Nanobody design against a Dyadobacter response regulator

This site on a Dyadobacter response regulator poses a mixed chemical problem. An exposed strand offers backbone hydrogen bonds, aliphatic and aromatic side chains lie beside it, and acidic residues border the patch. A binder has to cover the nonpolar surface without leaving the polar groups short of partners.

Target sequence: MKKKLLIIEDDSDIIELLKIVFRDSGHDVIFSQFDLGDDYIHVLHPDLILLDVRLKGSSRSGSQICTELKSNPETARLPVILCSGEYNIADIARSCNADTYLAKPYNIINLLFQVNKFLS

Starting nanobody (VHH): EVQLVESGGGLVQAGGSLRLSCAASGFTFSEYQMDWYRQAPGKQRVVVASIQPDGSTRYSNSVKGRFTISRDNAKNTVYLQMNSLKPEDTAVYYCAAFHLDDVNEIKGYWGQGTQVTVSS

Predicted structure:
């Protein structure tokens, strides 16, 4: 069954890498370079969100977005993977109730494993 | 260059009305979902109302029945009619625009906000 993956990442080089990584995944992979607001996330209705903690130019960090999604009944069930280069990403993910986390720079094999776990 | 410029904010007594406008330029307005968000001091930004390209609308429970979102595609403008205002409606109100393009990238923009203050 085709699934929908939303990737929120402000670095255009990382977005281009992820386009290559997921090109043949068989899933509908959607990219955003910014915070797109909780209502539009609800409208998109993704099966998984890959969410960078640091989003330059956005009013909310990825951890704040995750907290708000988890507190809203319409979006609370959406799985969220937080992504960060911060050494304390595990604590950040716990505090915002993220489903799991990934350290940057990405290990592509681990990235695909974690994404596949939620989309299968 | 994309611009979203909010106007119509101000000070109003409880029970009063205001009409916010958001003038858009630099994109094909008719293709975008248009949203109003608000952020009260010390609080997170939350959606108030949204209107899809097809004209369908959604409202937060806190404003349903009191606020009306509308759009005029000929003027590239989205409106928020705010009636029966309460002090808890005091916030900076933001216009936002979102569109998923044909290469699965989200285009999105936020305005700078307009202050609404409701006095008791």
């Amino acid at each position: 069954m085709k699934k929908k993956l939303l990737i929120i990442e402000d670095d255009s080089d990382i977005i281009e890498l992820l386009k290559i990584v997921f090109r043949d995944s068989g899933h509908d992979v959607i990219f955003s370079q910014f915070d797109l607001g909780d209502d539009y996330i609800h409208v998109l209705h993704p099966d998984l969100i890959l969410l960078d903690v640091r989003l330059k130019g956005s009013s909310r960090s990825g951890s704040q977005i995750c907290t708000e999604l988890k507190s809203n009944p319409e979006t609370a069930r959406l799985p969220v993977i937080l992504c960060s280069g911060e050494y304390n990403i595990a604590d950040i993910a716990r505090s915002c109730n993220a489903d799991t986390y990934l350290a940057k720079p990405y290990n592509i094999i681990n990235l695909l494993f974690q994404v596949n776990k939620f989309l299968s | 260059e994309v611009q979203l410029v909010e106007s119509g904010g101000g000070l109003v007594q409880a029970g009063g009305s205001l009409r916010l406008s958001c003038a858009a330029s630099g994109f094909t307005f008719s293709e975008y979902q248009m949203d109003w968000y608000r952020q009260a001091p010390g609080k997170q930004r939350v959606v108030v109302a949204s209107i899809q390209p097809d004209g369908s609308t959604r409202y937060s429970n806190s404003v349903k029945g009191r606020f009306t979102i509308s759009r005029d595609n000929a003027k590239n403008t989205v409106y928020l009619q705010m009636n029966s205002l309460k002090p808890e409606d005091t916030a900076v109100y933001y216009c936002a625009a979102f569109h998923l393009d044909d290469v699965n990238e989200i285009k999105g923009y936020w305005g700078q906000g307009t202050q609404v203050t409701v006095s008791s």

All interfaces here are generated by modelling, and the effects on binding are predicted from them, not measured. Numbering runs sequentially along each chain and follows no antibody scheme. Each step mutates the template, meaning the best binder so far.

At the start, binder CDR3 residues Asn104 and Ile106 pair their backbones with target Phe31, while binder Phe98, Leu100 and Ile106 cover the patch formed by target Ile30, Phe34, Leu36 and Tyr40. Binder Gln33, Ser50 and Arg58 gather around target Asp39.

The first step combines p.Gln52Arg and p.Arg58Lys in CDR2 with p.Ile106Val in CDR3, and predicted affinity rises. Gln52 only grazes target Val43, whereas Arg52 forms a salt bridge with Asp39. Lys58 keeps the bridge to target Glu74 but gives up the arginine's bridge to Asp39 and its contacts with His42. Val106 retains the backbone pairing and lets go of target Ile30. The credit cannot be divided here, and all three mutations enter the template.

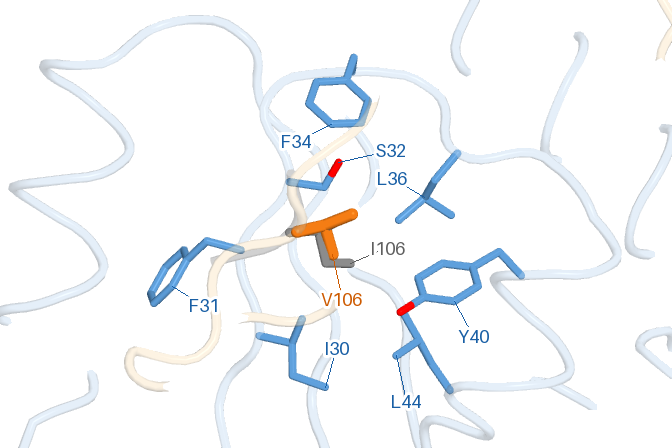
Close-up of p.Ile106Val, with the old side chain gray, the new one orange, and target residues including Ile30, Phe31, Phe34 and Tyr40 blue. The close-ups each come from a single predicted structure, whose polar contacts are dashed; only those that persist from model to model count as bonds in the text.

With p.Asn104Val, p.Glu105Gln and p.Val106Phe, the design ranks far worse. These mutations remove the amide that hydrogen-bonds to target Asp28 and Val29, neutralize the partner of target Lys19, and add bulk beside the strand. No reliable pose emerges, so which change matters is unknown.

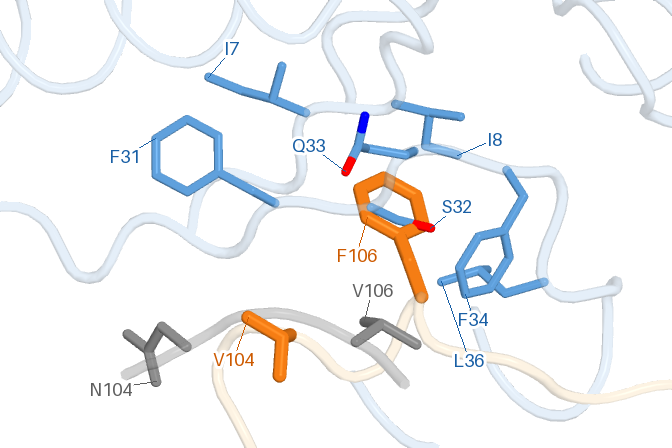
The mutations p.Val106Phe and p.Asn104Val, laid onto the template's pose near target Phe31, Ser32, Phe34 and Leu36.

Next, p.Ser50Lys, p.His99Trp and p.Asn104Leu are computed to be strongly unfavorable together. In the template, Ser50 hydrogen-bonds to target Asp39 and His99 only brushes Tyr40. Leucine cannot reproduce the side-chain hydrogen bonds of Asn104, a plausible cost, but the variant cannot be placed with confidence.

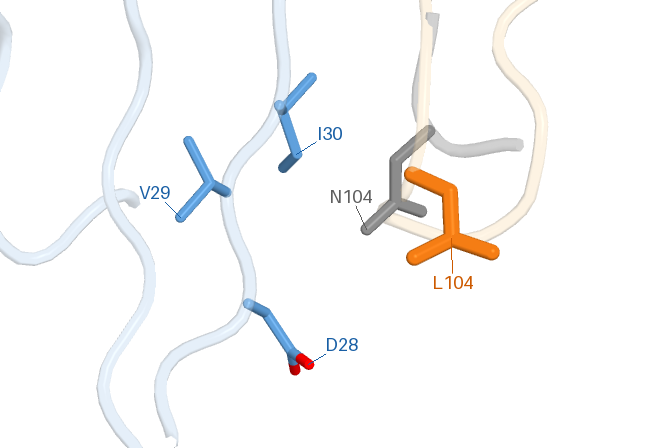
The mutation p.Asn104Leu beside target Asp28, Val29 and Ile30.

On its own, p.Leu100Val makes the modelled interaction much weaker. Leu100 rests on target Ile30 and makes a backbone hydrogen bond to Tyr40. The valine variant adopts a different pose, in which this residue has no consistent contact. The contacts do not explain why so small a change moves the binder.

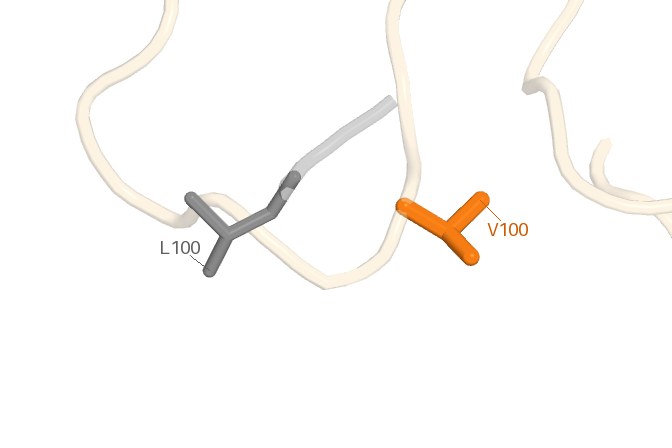
The mutation p.Leu100Val, with the template laid onto the variant's pose and no target residue near enough to draw.

At the same position, p.Leu100Phe ranks far worse. A rigid ring may fit poorly where leucine meets target Ile30, although there is no dependable pose to confirm this.

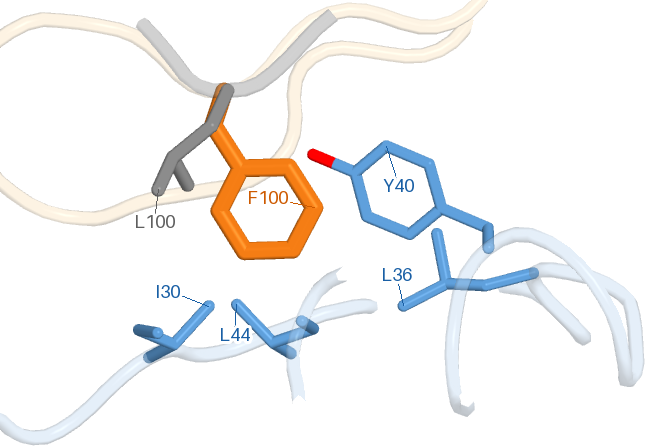
The mutation p.Leu100Phe among target Ile30, Leu36, Tyr40 and Leu44.

When p.Gln33Leu, p.Lys58Arg and p.Asn104Gly are made together, predicted affinity falls. Leu33 touches target Asp39 and Tyr40 but loses the hydrogen bond to Asp39. Gly104 keeps only the backbone pairing with target Phe31, giving up Asp28, Val29 and Ile30. Arg58 regains its salt bridge to target Asp39, apparently too little to offset these losses.

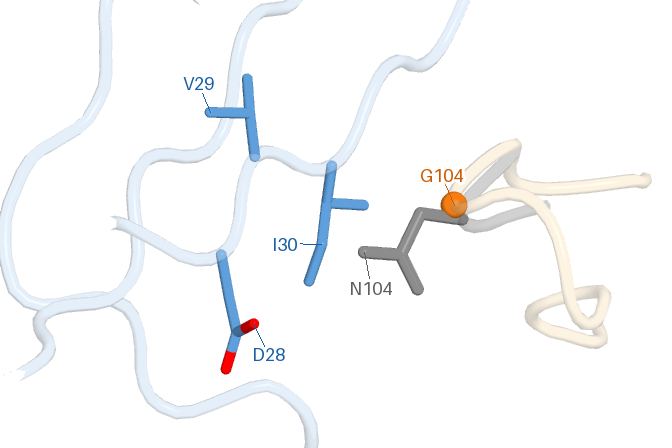
The mutation p.Asn104Gly next to target Asp28, Val29 and Ile30.

The CDR1 mutation p.Gln33His is computed to be favorable. Histidine preserves the hydrogen bond to target Asp39 and the contact with Tyr40, and also lies against Asp39. A flat, polar ring seems to add packing without sacrificing hydrogen bonding. His33 joins the template.

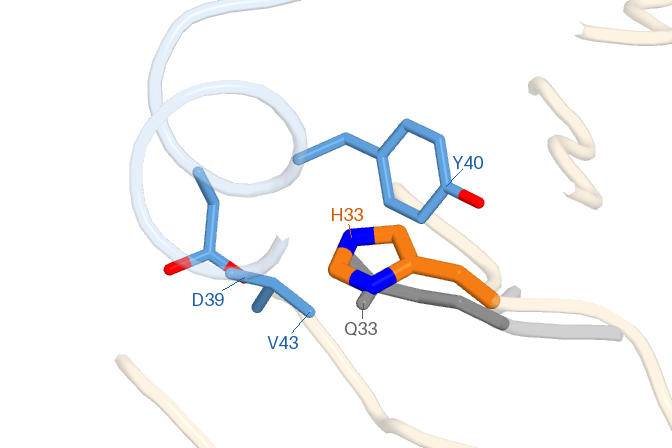
The mutation p.Gln33His with target Asp39, Tyr40 and Val43.

A step with p.Phe98Tyr, p.His99Tyr and p.Glu105Trp leaves the modelled interaction far weaker. It adds a hydroxyl to the ring that covers target Phe34, Leu36 and Tyr40, enlarges a residue with little contact, and removes the charge paired with target Lys19. The pose is too uncertain to separate these effects.

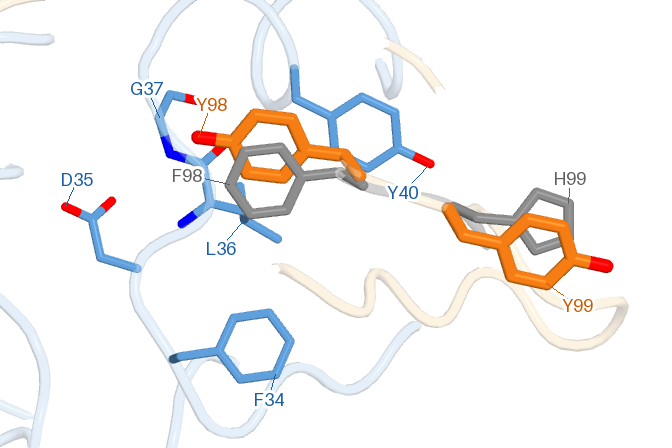
The mutations p.Phe98Tyr and p.His99Tyr, laid onto the template's pose near target Phe34, Leu36 and Tyr40.

The combination of p.Phe98Leu, p.His99Trp and p.Asn104Trp ranks far worse. Leu98 reaches the same target residues as phenylalanine, and Trp99, like histidine, hardly meets Tyr40. Trp104 lies against target Asp28 and Ile30 and keeps the backbone pairing, but the hydrogen bonds to Asp28 and Val29 disappear. That loss probably contributes, and new framework contacts with target Ser59 do not rescue the design.

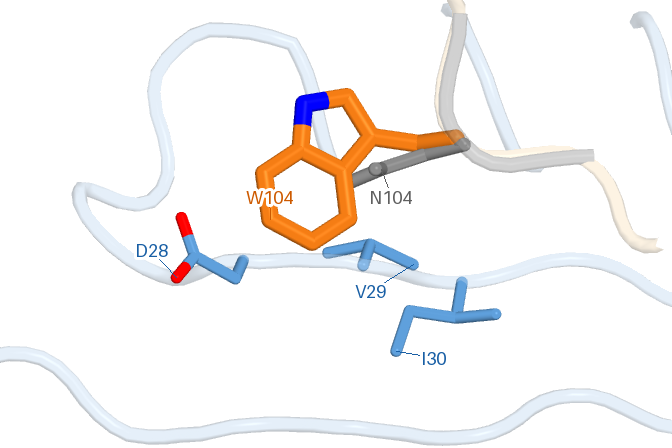
The mutation p.Asn104Trp alongside target Asp28, Val29 and Ile30.

With p.Ser50Val, p.Phe98Val and p.Glu105Pro, predicted affinity falls sharply. The binder loses a hydroxyl facing target Asp39, a ring over the nonpolar patch and the charge opposite Lys19. Proline may also distort the segment that pairs with the target strand, but no trustworthy pose is available to check.

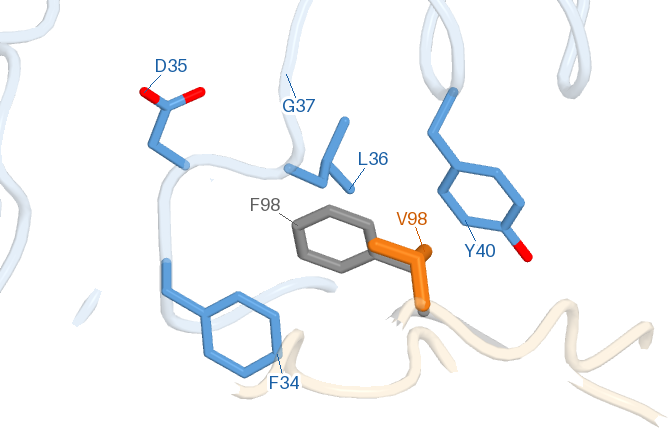
The mutation p.Phe98Val, laid onto the template's pose near target Phe34, Leu36 and Tyr40.

Applied to the template that now carries His33, p.Leu100Val ranks better. Valine keeps the contact with target Ile30 and the backbone hydrogen bond to Tyr40, and adds packing against Tyr40 and Leu44. Binder Asn104 also settles against target Val29. Only position 33 distinguishes this variant from the earlier, strongly unfavorable one, so His33 may steady a pose in which valine fits, though variation in the modelling could also contribute. Val100 is carried forward.

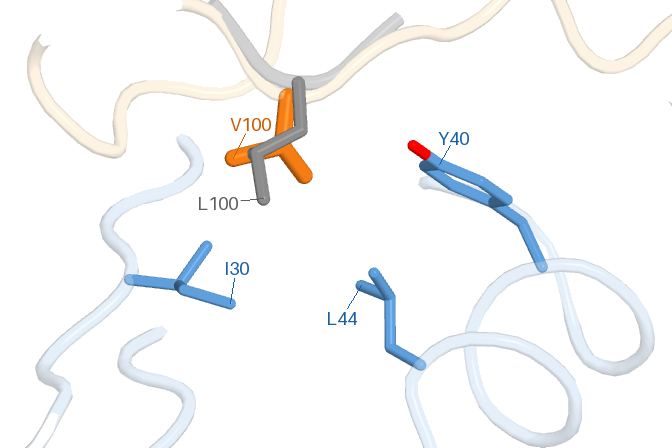
The mutation p.Leu100Val with target Ile30, Tyr40 and Leu44.

After p.Arg52Ile, predicted affinity is essentially unchanged. Isoleucine keeps the contact with target Val43 but loses the salt bridge to Asp39, and binder His33 loses its hydrogen bond there too. Other binder residues may compensate: Ser50 hydrogen-bonds to Asp39, Val47 touches it, and Lys58 meets target His42. The template keeps Arg52.

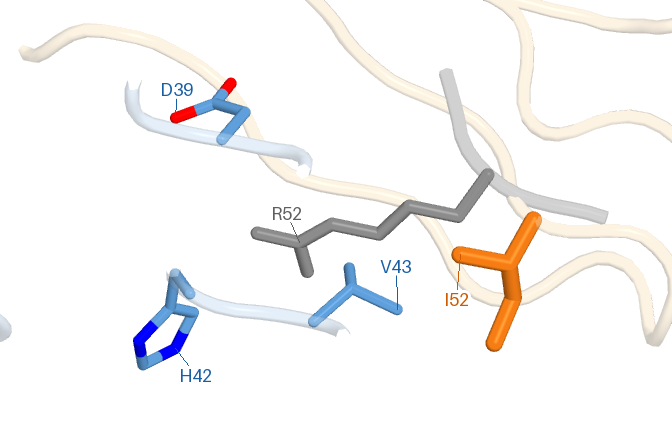
The mutation p.Arg52Ile near target Asp39, His42 and Val43.

The mutation p.His33Phe is computed to be unfavorable. Phenylalanine extends the packing to target Val43 but cannot hydrogen-bond to Asp39, and binder Val100 loses its packing against target Tyr40 and Leu44. Since the previous step loses the same hydrogen bond at no net cost, the looser seating of CDR3 may matter as well.

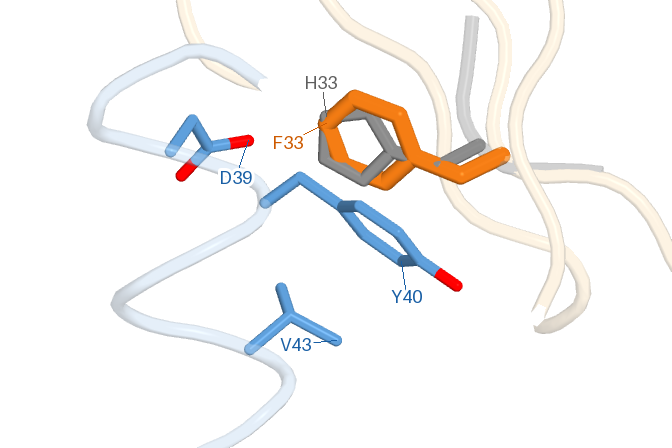
The mutation p.His33Phe beside target Asp39, Tyr40 and Val43.

Together, p.Arg52His, p.Phe98Trp and p.Val106Met make the modelled interaction much weaker. The arginine that bridges to target Asp39 is gone, and two side chains sharing target Phe34 and Leu36 grow at once. Crowding is possible, but remains a guess because no clear pose is found.

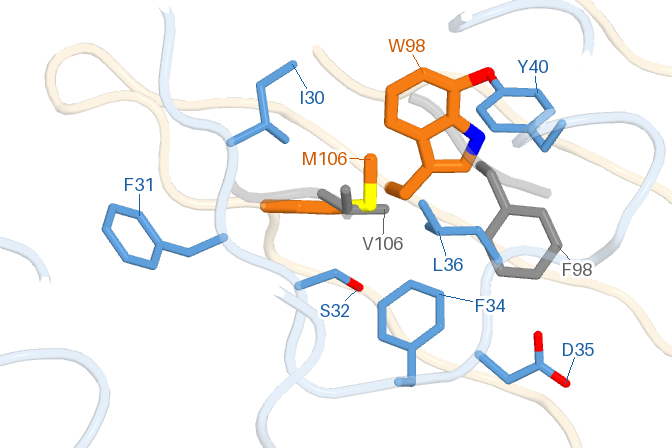
The mutations p.Val106Met and p.Phe98Trp with target Ser32, Phe34, Leu36 and Tyr40.

The reversion p.Val106Ile ranks worse. Isoleucine keeps all of valine's contacts and adds target Ile30 and Tyr40, yet binder Val100 stops packing against Tyr40 and Leu44. The two binder positions appear to compete for space, so extra contact at one can cost contact at the other.

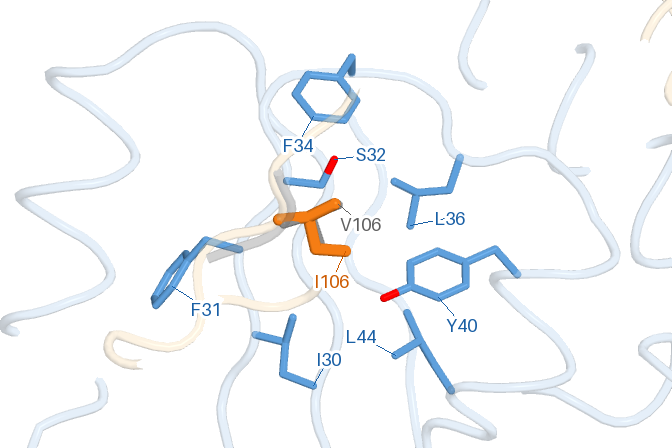
The mutation p.Val106Ile among target Ile30, Phe34, Leu36, Tyr40 and Leu44.

With p.Asn104Ser alone, predicted affinity falls steeply. Serine maintains the backbone pairing with target Phe31 but loses the hydrogen bonds to Asp28 and the Val29 backbone, along with the packing against Val29 and Ile30. This step isolates position 104 and suggests that it needs the reach and geometry of the amide, beyond mere polarity.

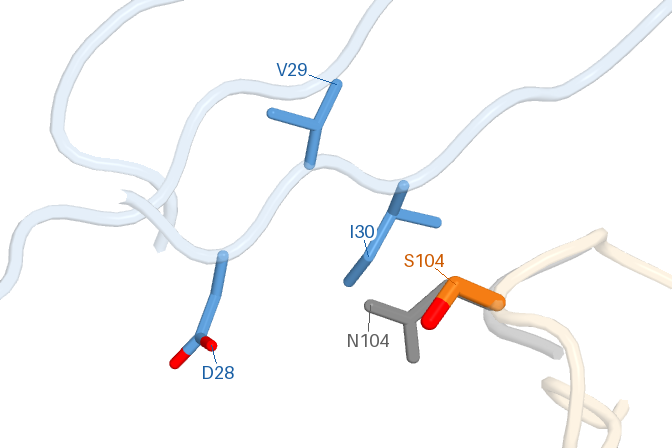
The mutation p.Asn104Ser facing target Asp28, Val29 and Ile30.

The mutation p.Val100Tyr is computed to be strongly unfavorable. Whereas valine nestles among target Ile30, Tyr40 and Leu44, tyrosine finds no stable contact. The pose shifts, and binder Asn104 loses its hydrogen bonds to target Asp28 and Val29. As with phenylalanine here, the ring is probably too large.

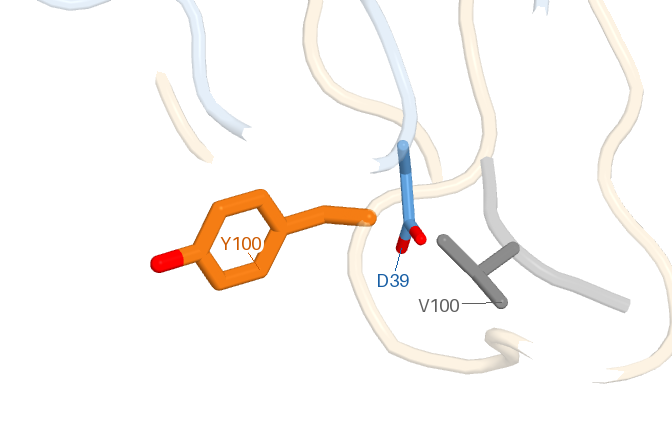
The mutation p.Val100Tyr near target Asp39, with the template laid onto the variant's pose.

The best design overall carries p.Gln33His, p.Gln52Arg, p.Arg58Lys, p.Leu100Val and p.Ile106Val. It ranks far better than the starting nanobody, and its interface is predicted with confidence.

Final sequence: EVQLVESGGGLVQAGGSLRLSCAASGFTFSEYHMDWYRQAPGKQRVVVASIRPDGSTKYSNSVKGRFTISRDNAKNTVYLQMNSLKPEDTAVYYCAAFHVDDVNEVKGYWGQGTQVTVSS

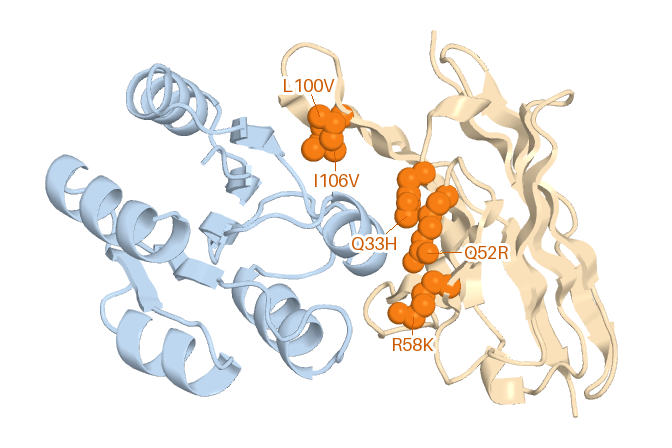
The whole final complex, with the target pale blue, the binder pale orange and the side chains that differ from the start as orange spheres.

The predictions favor a CDR3 that pairs with the backbone of target Phe31 through binder positions 104 and 106, with asparagine at 104 to hydrogen-bond to target Asp28 and Val29. Over the nonpolar patch they favor compact valines at binder positions 100 and 106, although Val100 is favorable only once His33 is present. Binder Phe98 covers target Phe34, Leu36 and Tyr40, and binder Glu105 pairs with target Lys19. Both are reasonable to keep, but neither is tested alone.

On the acidic side, the predictions favor histidine at binder position 33, where it both packs and hydrogen-bonds against target Asp39. Binder Lys58 supplies a positive partner for target Glu74, while position 52 accepts arginine or isoleucine about equally. They argue against aromatic rings at binder position 100, extra bulk at 106, a purely nonpolar ring at 33 and replacement of Asn104.